The target is a ParB/Sulfiredoxin domain-containing protein from Cyanophyceae, or possibly a single domain of it. The site lay in its loops, where both ends of the chain met a stretch of mixed acidic and nonpolar residues. The binder was a nanobody. All the structures and binding outcomes here were computed, and none was measured.

Target sequence: MPQTQRVSLSEIRHVDRSELRESRLNTLLNGYLPFEKVLESSSDPIALYPGTKPYDICDGRHRIYLARQKGYSSVSVVFA

Starting nanobody: EVQLVESGGGLVQAGGSLRLSCVASGIGTFTPFMAWYRQPPGNERDWVATILGDRTRYADSVKGRFTVSRDNAKNTLYLQMNSLEPEDTATYYCWDVRKNIWGQGTLVTVSS

Numbering runs sequentially along each chain and follows no antibody scheme. In the starting model, the nanobody's Phe33, Trp47, Thr50, Trp95 and Val97 surrounded the target's last residue, Ala80, while its Arg57 and Arg98 paired with target aspartates. Each variant was made from, and compared with, the best design so far, called the reference.

The first mutation was Phe33→Asn in CDR1, where the ring had rested against the target's Ala47, Cys58 and Ala80. Predicted binding was much weaker, and no reliable complex emerged. A small polar amide was probably a poor partner for those three nonpolar side chains.

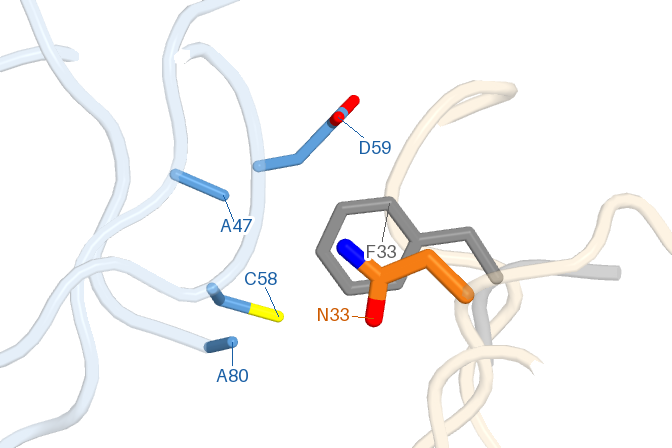
Phe33→Asn near the target's Ala47, Cys58, Asp59 and Ala80, with the old side chain in gray, the new one in orange and target residues in blue. Throughout, dashed lines are the polar contacts of just the one model drawn; a bond that most other predictions lack is treated as absent in the text.

Leu52→Pro changed a CDR2 residue that lay against the target's Cys58 and Asp59. Computed binding fell sharply, leaving the nanobody without a well-defined position. Proline has less reach than leucine and restricts the backbone, and either could have disturbed this contact.

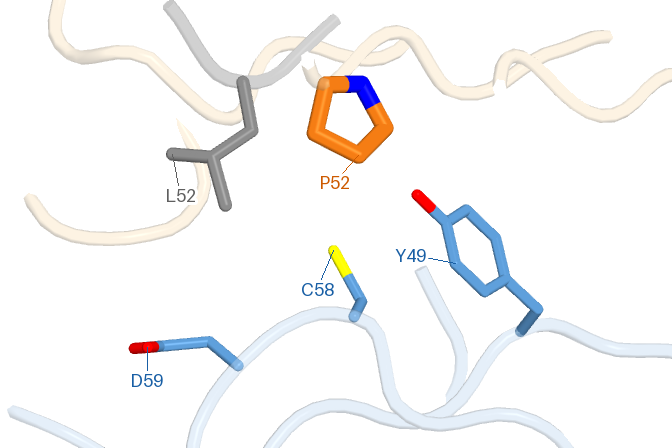
Leu52→Pro beside the target's Tyr49, Cys58 and Asp59.

Thr29→Phe, in CDR1, replaced a residue with no consistent contact to the target. Predicted binding was stronger, and this variant became the reference. The phenylalanine made no lasting contact either, so the interface did not explain the gain, though an effect on the loop's own shape was possible.

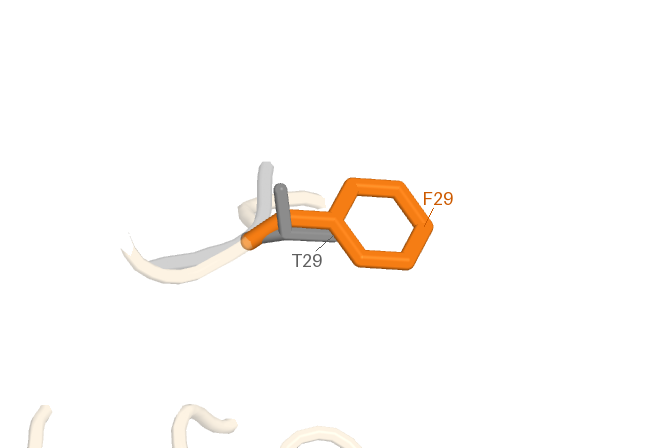
Thr29→Phe, with no target residue near enough to draw.

In Phe33→Pro/Thr50→Ser/Arg55→Trp/Asn100→Gln, the ring at 33 was exchanged along with residues in the other two CDRs. Thr50 had touched the target's Tyr49 and Ala80 and hydrogen-bonded to the Ala80 backbone. Arg55 had bonded to the target's Cys58 backbone, close to the like-charged Arg61. Asn100, initially bonded to the target's Gln3, had no stable partner in this reference. The modelled interface deteriorated severely, and no dependable pose remained. Lost packing around Ala80 may have contributed, but no one mutation could be blamed.

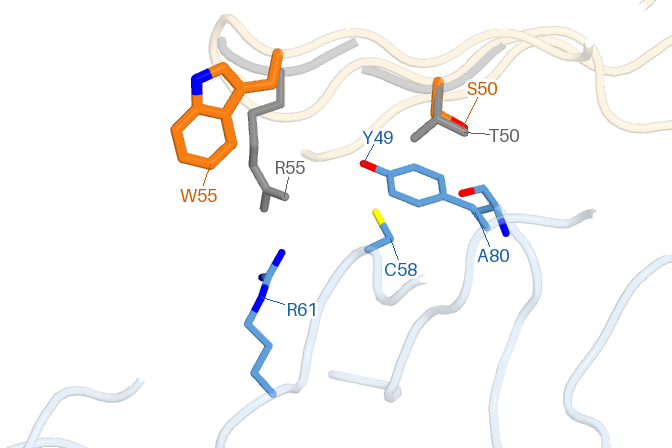
Arg55→Trp and Thr50→Ser overlaid on the reference pose, with the target's Tyr49, Cys58, Arg61 and Ala80.

Thr50→Tyr/Val97→Gly/Arg98→Phe/Asn100→Trp combined a change to that threonine with three in CDR3. Val97 had leaned on the target's Ala80, Arg98 had formed salt bridges with its Asp44 and Asp59, and Asn100 had been free. Computed binding went far down, and the complex could not be placed with confidence. Phenylalanine cannot replace a salt bridge and tyrosine may have crowded Ala80, although these effects were not separated.

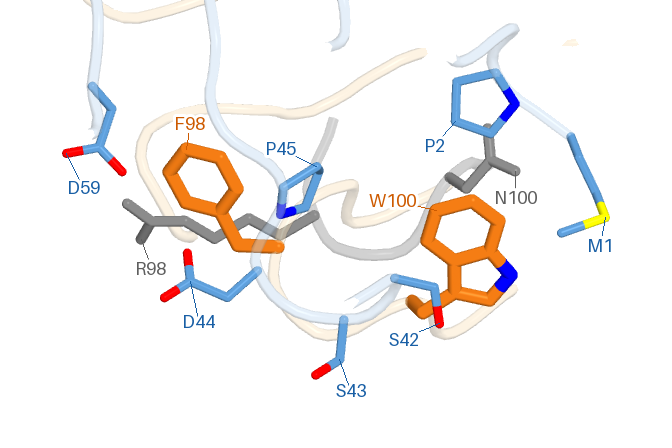
Arg98→Phe and Asn100→Trp, with the target's Met1, Pro2, Ser43, Asp44 and Asp59 among the residues drawn.

Next came Gly28→Thr/Phe33→Leu/Arg57→Lys/Asn100→Gly. Gly28 and Asn100 had no regular partners, Phe33 covered its nonpolar patch, and Arg57 in CDR2 lay along the target's Tyr49 and paired with its Asp56. Predicted binding was essentially unchanged, so the reference stayed. Lys57 kept both of the arginine's interactions, Leu33 still met Cys58 and Ala80, Gly100 grazed the target's Pro2, and Thr28 remained free. Elsewhere, the nanobody's Val97 gained the target's Val78, while its Tyr37 and Trp102 left Pro2. Keeping a hydrophobe at 33 and a positive charge at 57 seemed compatible with the site, though gains and losses could have cancelled.

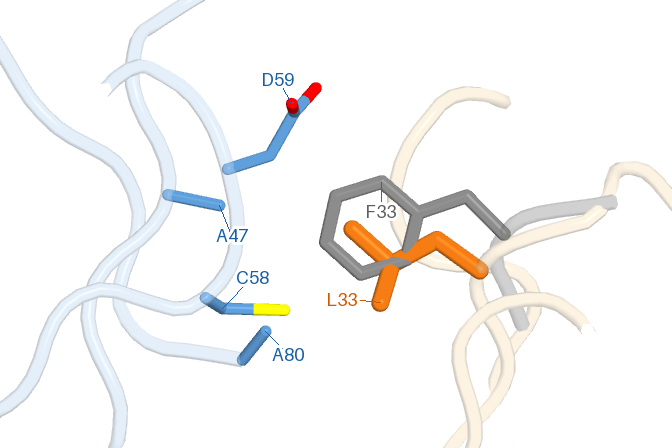
Phe33→Leu among the target's Ala47, Cys58, Asp59 and Ala80.

Asp54→Gly altered a CDR2 residue that had no persistent hold on the target. Computed binding went down. The glycine made no contact either, but the nanobody's Tyr37 and Trp102 lost the target's Pro2 as its Asn100 picked it up. Those shifts offered no clear explanation, and glycine may simply have loosened the loop.

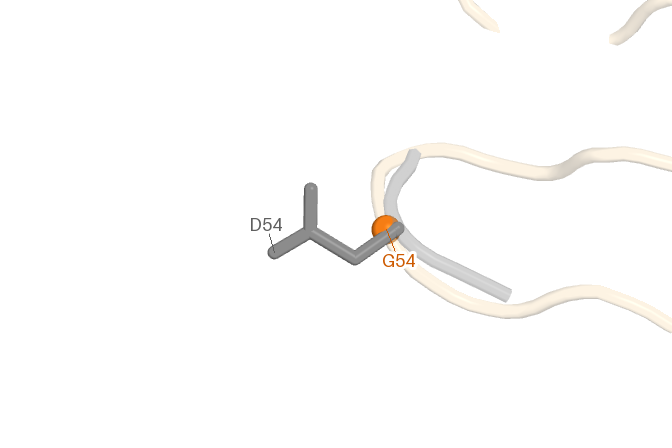
Asp54→Gly, with no target residue within drawing range.

Phe33→Val/Leu52→Tyr/Arg57→Lys/Arg98→Leu involved the two hydrophobic residues on the target's Cys58 and the two arginines paired with its aspartates. The modelled interface deteriorated. Lys57 held on to Asp56, and Tyr52 kept the leucine's contacts while adding a hydrogen bond to Asp59. Val33, however, only brushed Cys58 and Ala80, and Leu98 settled on the target's Pro45, giving up both salt bridges. The nanobody's Tyr37 also lost its hydrogen bond to the target's Phe79 backbone. The missing charge at 98 was a plausible cause, but it was not tested alone.

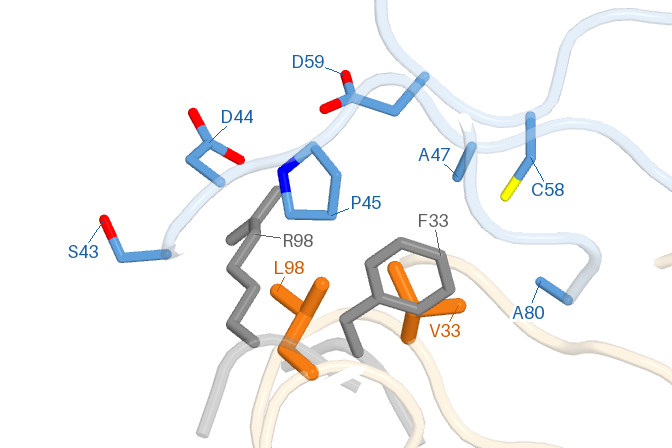
Arg98→Leu and Phe33→Val, with target residues including Asp44, Pro45, Cys58, Asp59 and Ala80.

Leu52→Val shortened the side chain on the target's Cys58 and Asp59 by one carbon. Predicted binding was far weaker. Valine scarcely reached Cys58 and no longer met Asp59, and the nanobody's Tyr37 and Trp102 came off the target's Pro2. Together with the proline result, this suggested that position 52 needed length as well as hydrophobicity.

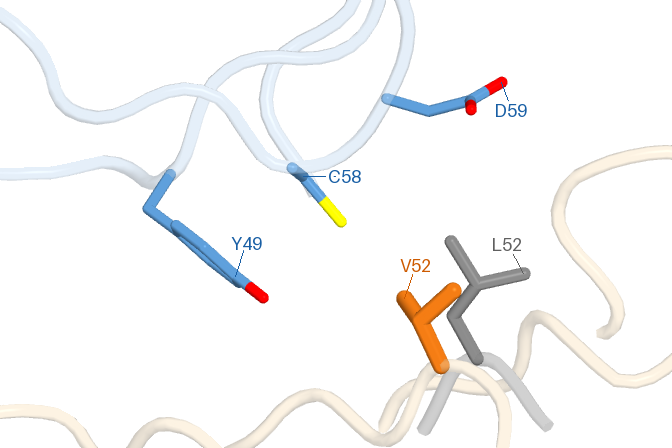
Leu52→Val next to the target's Tyr49, Cys58 and Asp59.

Of the residues changed in Thr31→Ser/Gly53→Asp/Arg57→Lys/Asn100→Asp, only Arg57 had been steadily engaged, with the target's Tyr49 and Asp56. Computed binding went up, and all four mutations were carried into the new reference. Lys57 preserved those contacts, while Ser31 and Asp53 made none. Asp100 now lay against the target's Met1 and Pro2, and Val97 added the target's Val78, as the nanobody's Tyr37 and Trp102 released Pro2. An acidic side chain could suit the positively charged amino terminus, but no salt bridge was seen, and the gain belonged to the set as a whole.

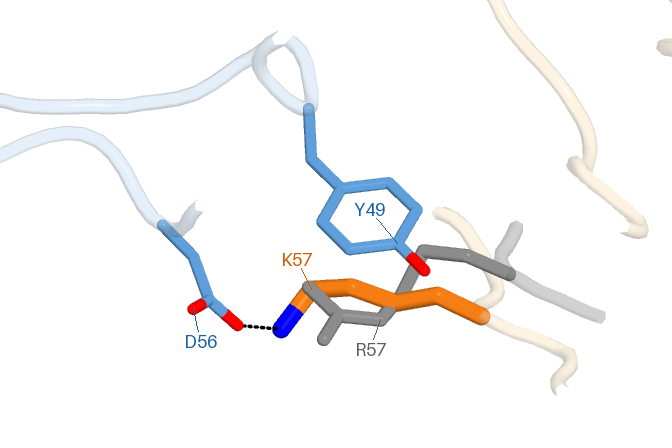
Arg57→Lys with the target's Tyr49 and Asp56.

Asp100→Val then changed the CDR3 residue on the target's Met1 and Pro2. The modelled interface deteriorated badly, to the point that the pose was uncertain. Asparagine and glycine had both been accommodated here, so charge alone was an unlikely explanation. Like aspartate, they readily adopt tight turn conformations, which the branched valine may have resisted.

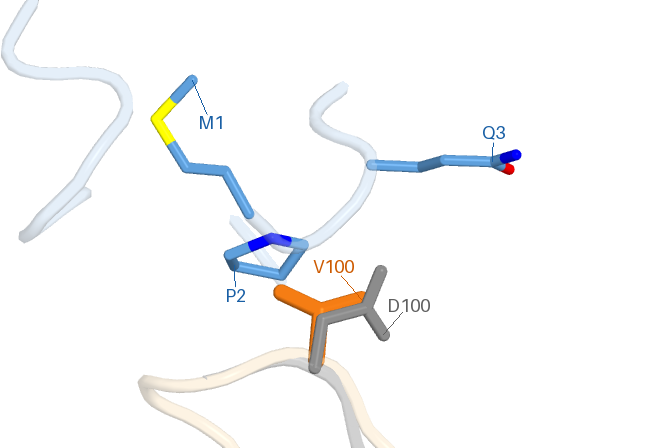
Asp100→Val superimposed on the reference pose, near the target's Met1, Pro2 and Gln3.

Leu52→Arg put a long, charged side chain where leucine had touched the target's Cys58 and Asp59. Predicted binding was weaker. The arginine kept both contacts and even formed a salt bridge with Asp59, but the nanobody's Arg55 lost its bond to the Cys58 backbone and its Val97 lost the target's Val78. Since Arg98 already paired with Asp59, a second positive charge there may have added too little to offset the disturbance.

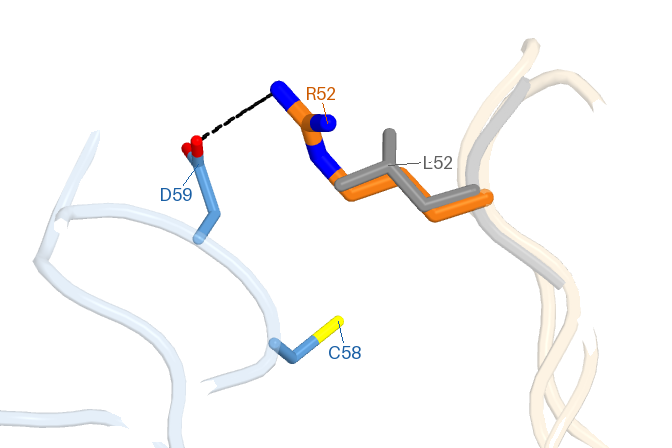
Leu52→Arg against the target's Cys58 and Asp59.

Thr50→Val swapped a hydroxyl for a methyl in the residue that touched the target's Tyr49 and Ala80 and bonded to the Ala80 backbone. Computed binding dropped steeply, and no convincing complex was found. Because the two side chains have nearly the same shape, the result pointed to the hydroxyl and its hydrogen bond. The earlier serine variant had kept a hydroxyl, but its three other mutations made it no test of this idea.

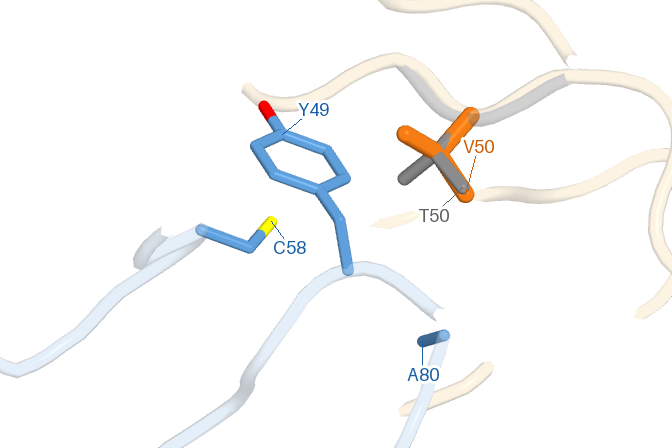
Thr50→Val laid onto the reference pose, with the target's Tyr49, Cys58 and Ala80.

Phe33→Leu returned as a single mutation, with the ring still resting on the target's Ala47, Cys58 and Ala80. This time predicted binding was stronger, and the leucine was kept in the reference. It touched Ala47 and Cys58 only lightly, so added contact did not account for the gain. A smaller hydrophobe may have let the neighbouring residues seat more comfortably.

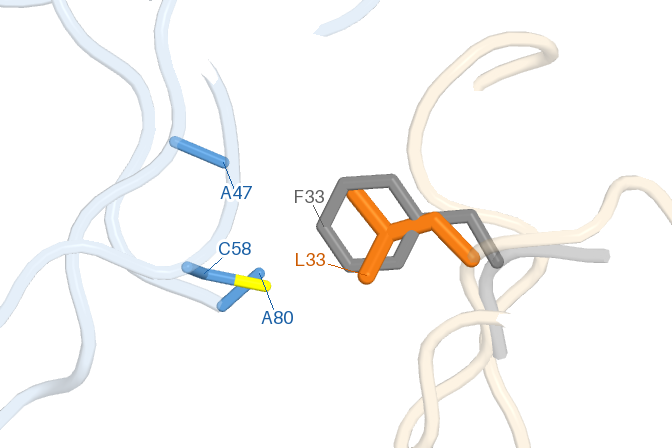
Phe33→Leu facing the target's Ala47, Cys58 and Ala80.

Leu33→Arg replaced that light contact on the target's Ala47 and Cys58 with a charged side chain. Computed binding went down by a wide margin, with no trustworthy pose. Although the target's Asp44 and Asp59 were nearby, the immediate surroundings were nonpolar and probably suited arginine as poorly as they had asparagine.

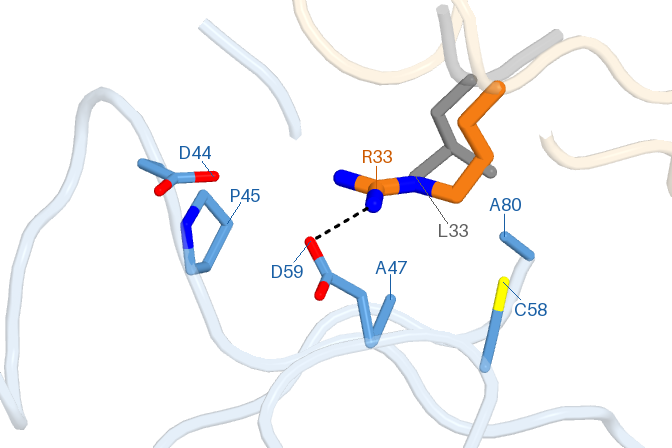
Leu33→Arg amid the target's Asp44, Pro45, Ala47, Cys58, Asp59 and Ala80.

Leu33→Gln/Thr50→Gln/Leu52→Gly/Trp95→Thr spanned all three CDRs. The two leucines had bordered the target's Cys58, Thr50 had bonded to its Ala80 backbone, and Trp95 had covered its Val78 and Ala80. Predicted binding was much weaker, and the models gave no settled arrangement. Positions 33, 50 and 52 had each proved sensitive on their own, so the result said little about Trp95 itself.

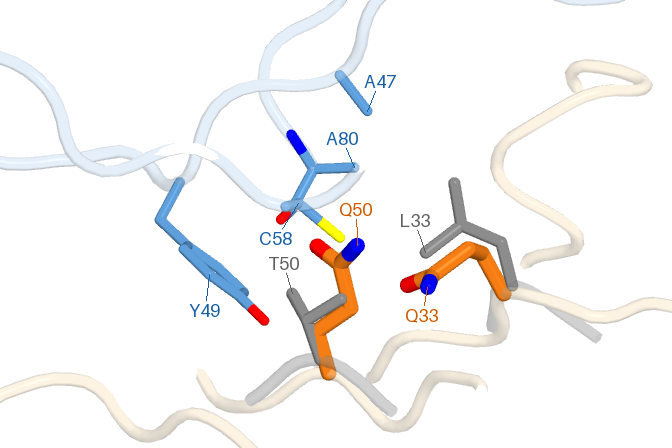
Thr50→Gln and Leu33→Gln overlaid on the reference pose, with the target's Ala47, Tyr49, Cys58 and Ala80.

The best design overall therefore carried Thr29→Phe/Thr31→Ser/Phe33→Leu/Gly53→Asp/Arg57→Lys/Asn100→Asp. Its predicted binding was far stronger than that of the starting nanobody, and its interface was modelled with confidence.

Final nanobody: EVQLVESGGGLVQAGGSLRLSCVASGIGFFSPLMAWYRQPPGNERDWVATILDDRTKYADSVKGRFTVSRDNAKNTLYLQMNSLEPEDTATYYCWDVRKDIWGQGTLVTVSS

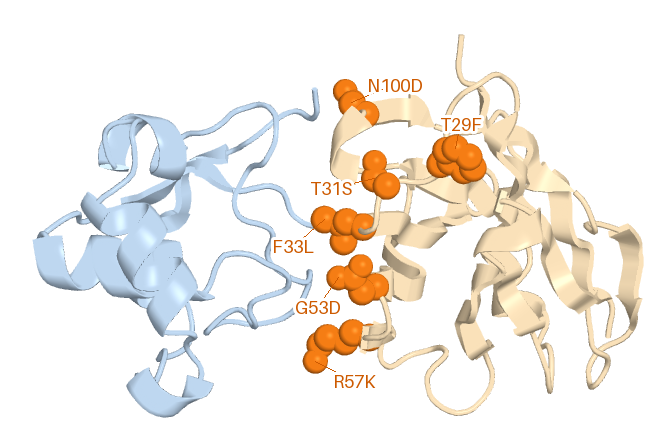
The final complex, with the target in pale blue, the nanobody in pale orange and side chains that differ from the start as orange spheres.

The predictions favored a binder that enclosed the end of the target chain with nonpolar side chains while hydrogen-bonding to its backbone. The nanobody's Thr50 bonded to Ala80 and its framework Tyr37 to Phe79, while Trp95 and Val97 covered Val78 and Ala80, and the framework Trp47 lay on Tyr49 and Pro50. Of these binder residues, only Thr50 was tested alone, and it appeared to need its hydroxyl. Beside the target's Cys58, leucine was preferred at both 33 and 52. The better designs also kept lysine or arginine at 57 for the target's Asp56, arginine at 98 for its Asp44 and Asp59, and a small, turn-friendly residue such as aspartate at 100, near its Met1 and Pro2. Away from the interface, Phe29 and Asp54 were favored for reasons the contacts did not reveal. The models argued against polar or charged residues at 33, short side chains or arginine at 52, valine at 50 or 100, glycine at 54 and, less certainly, removing the charge at 98.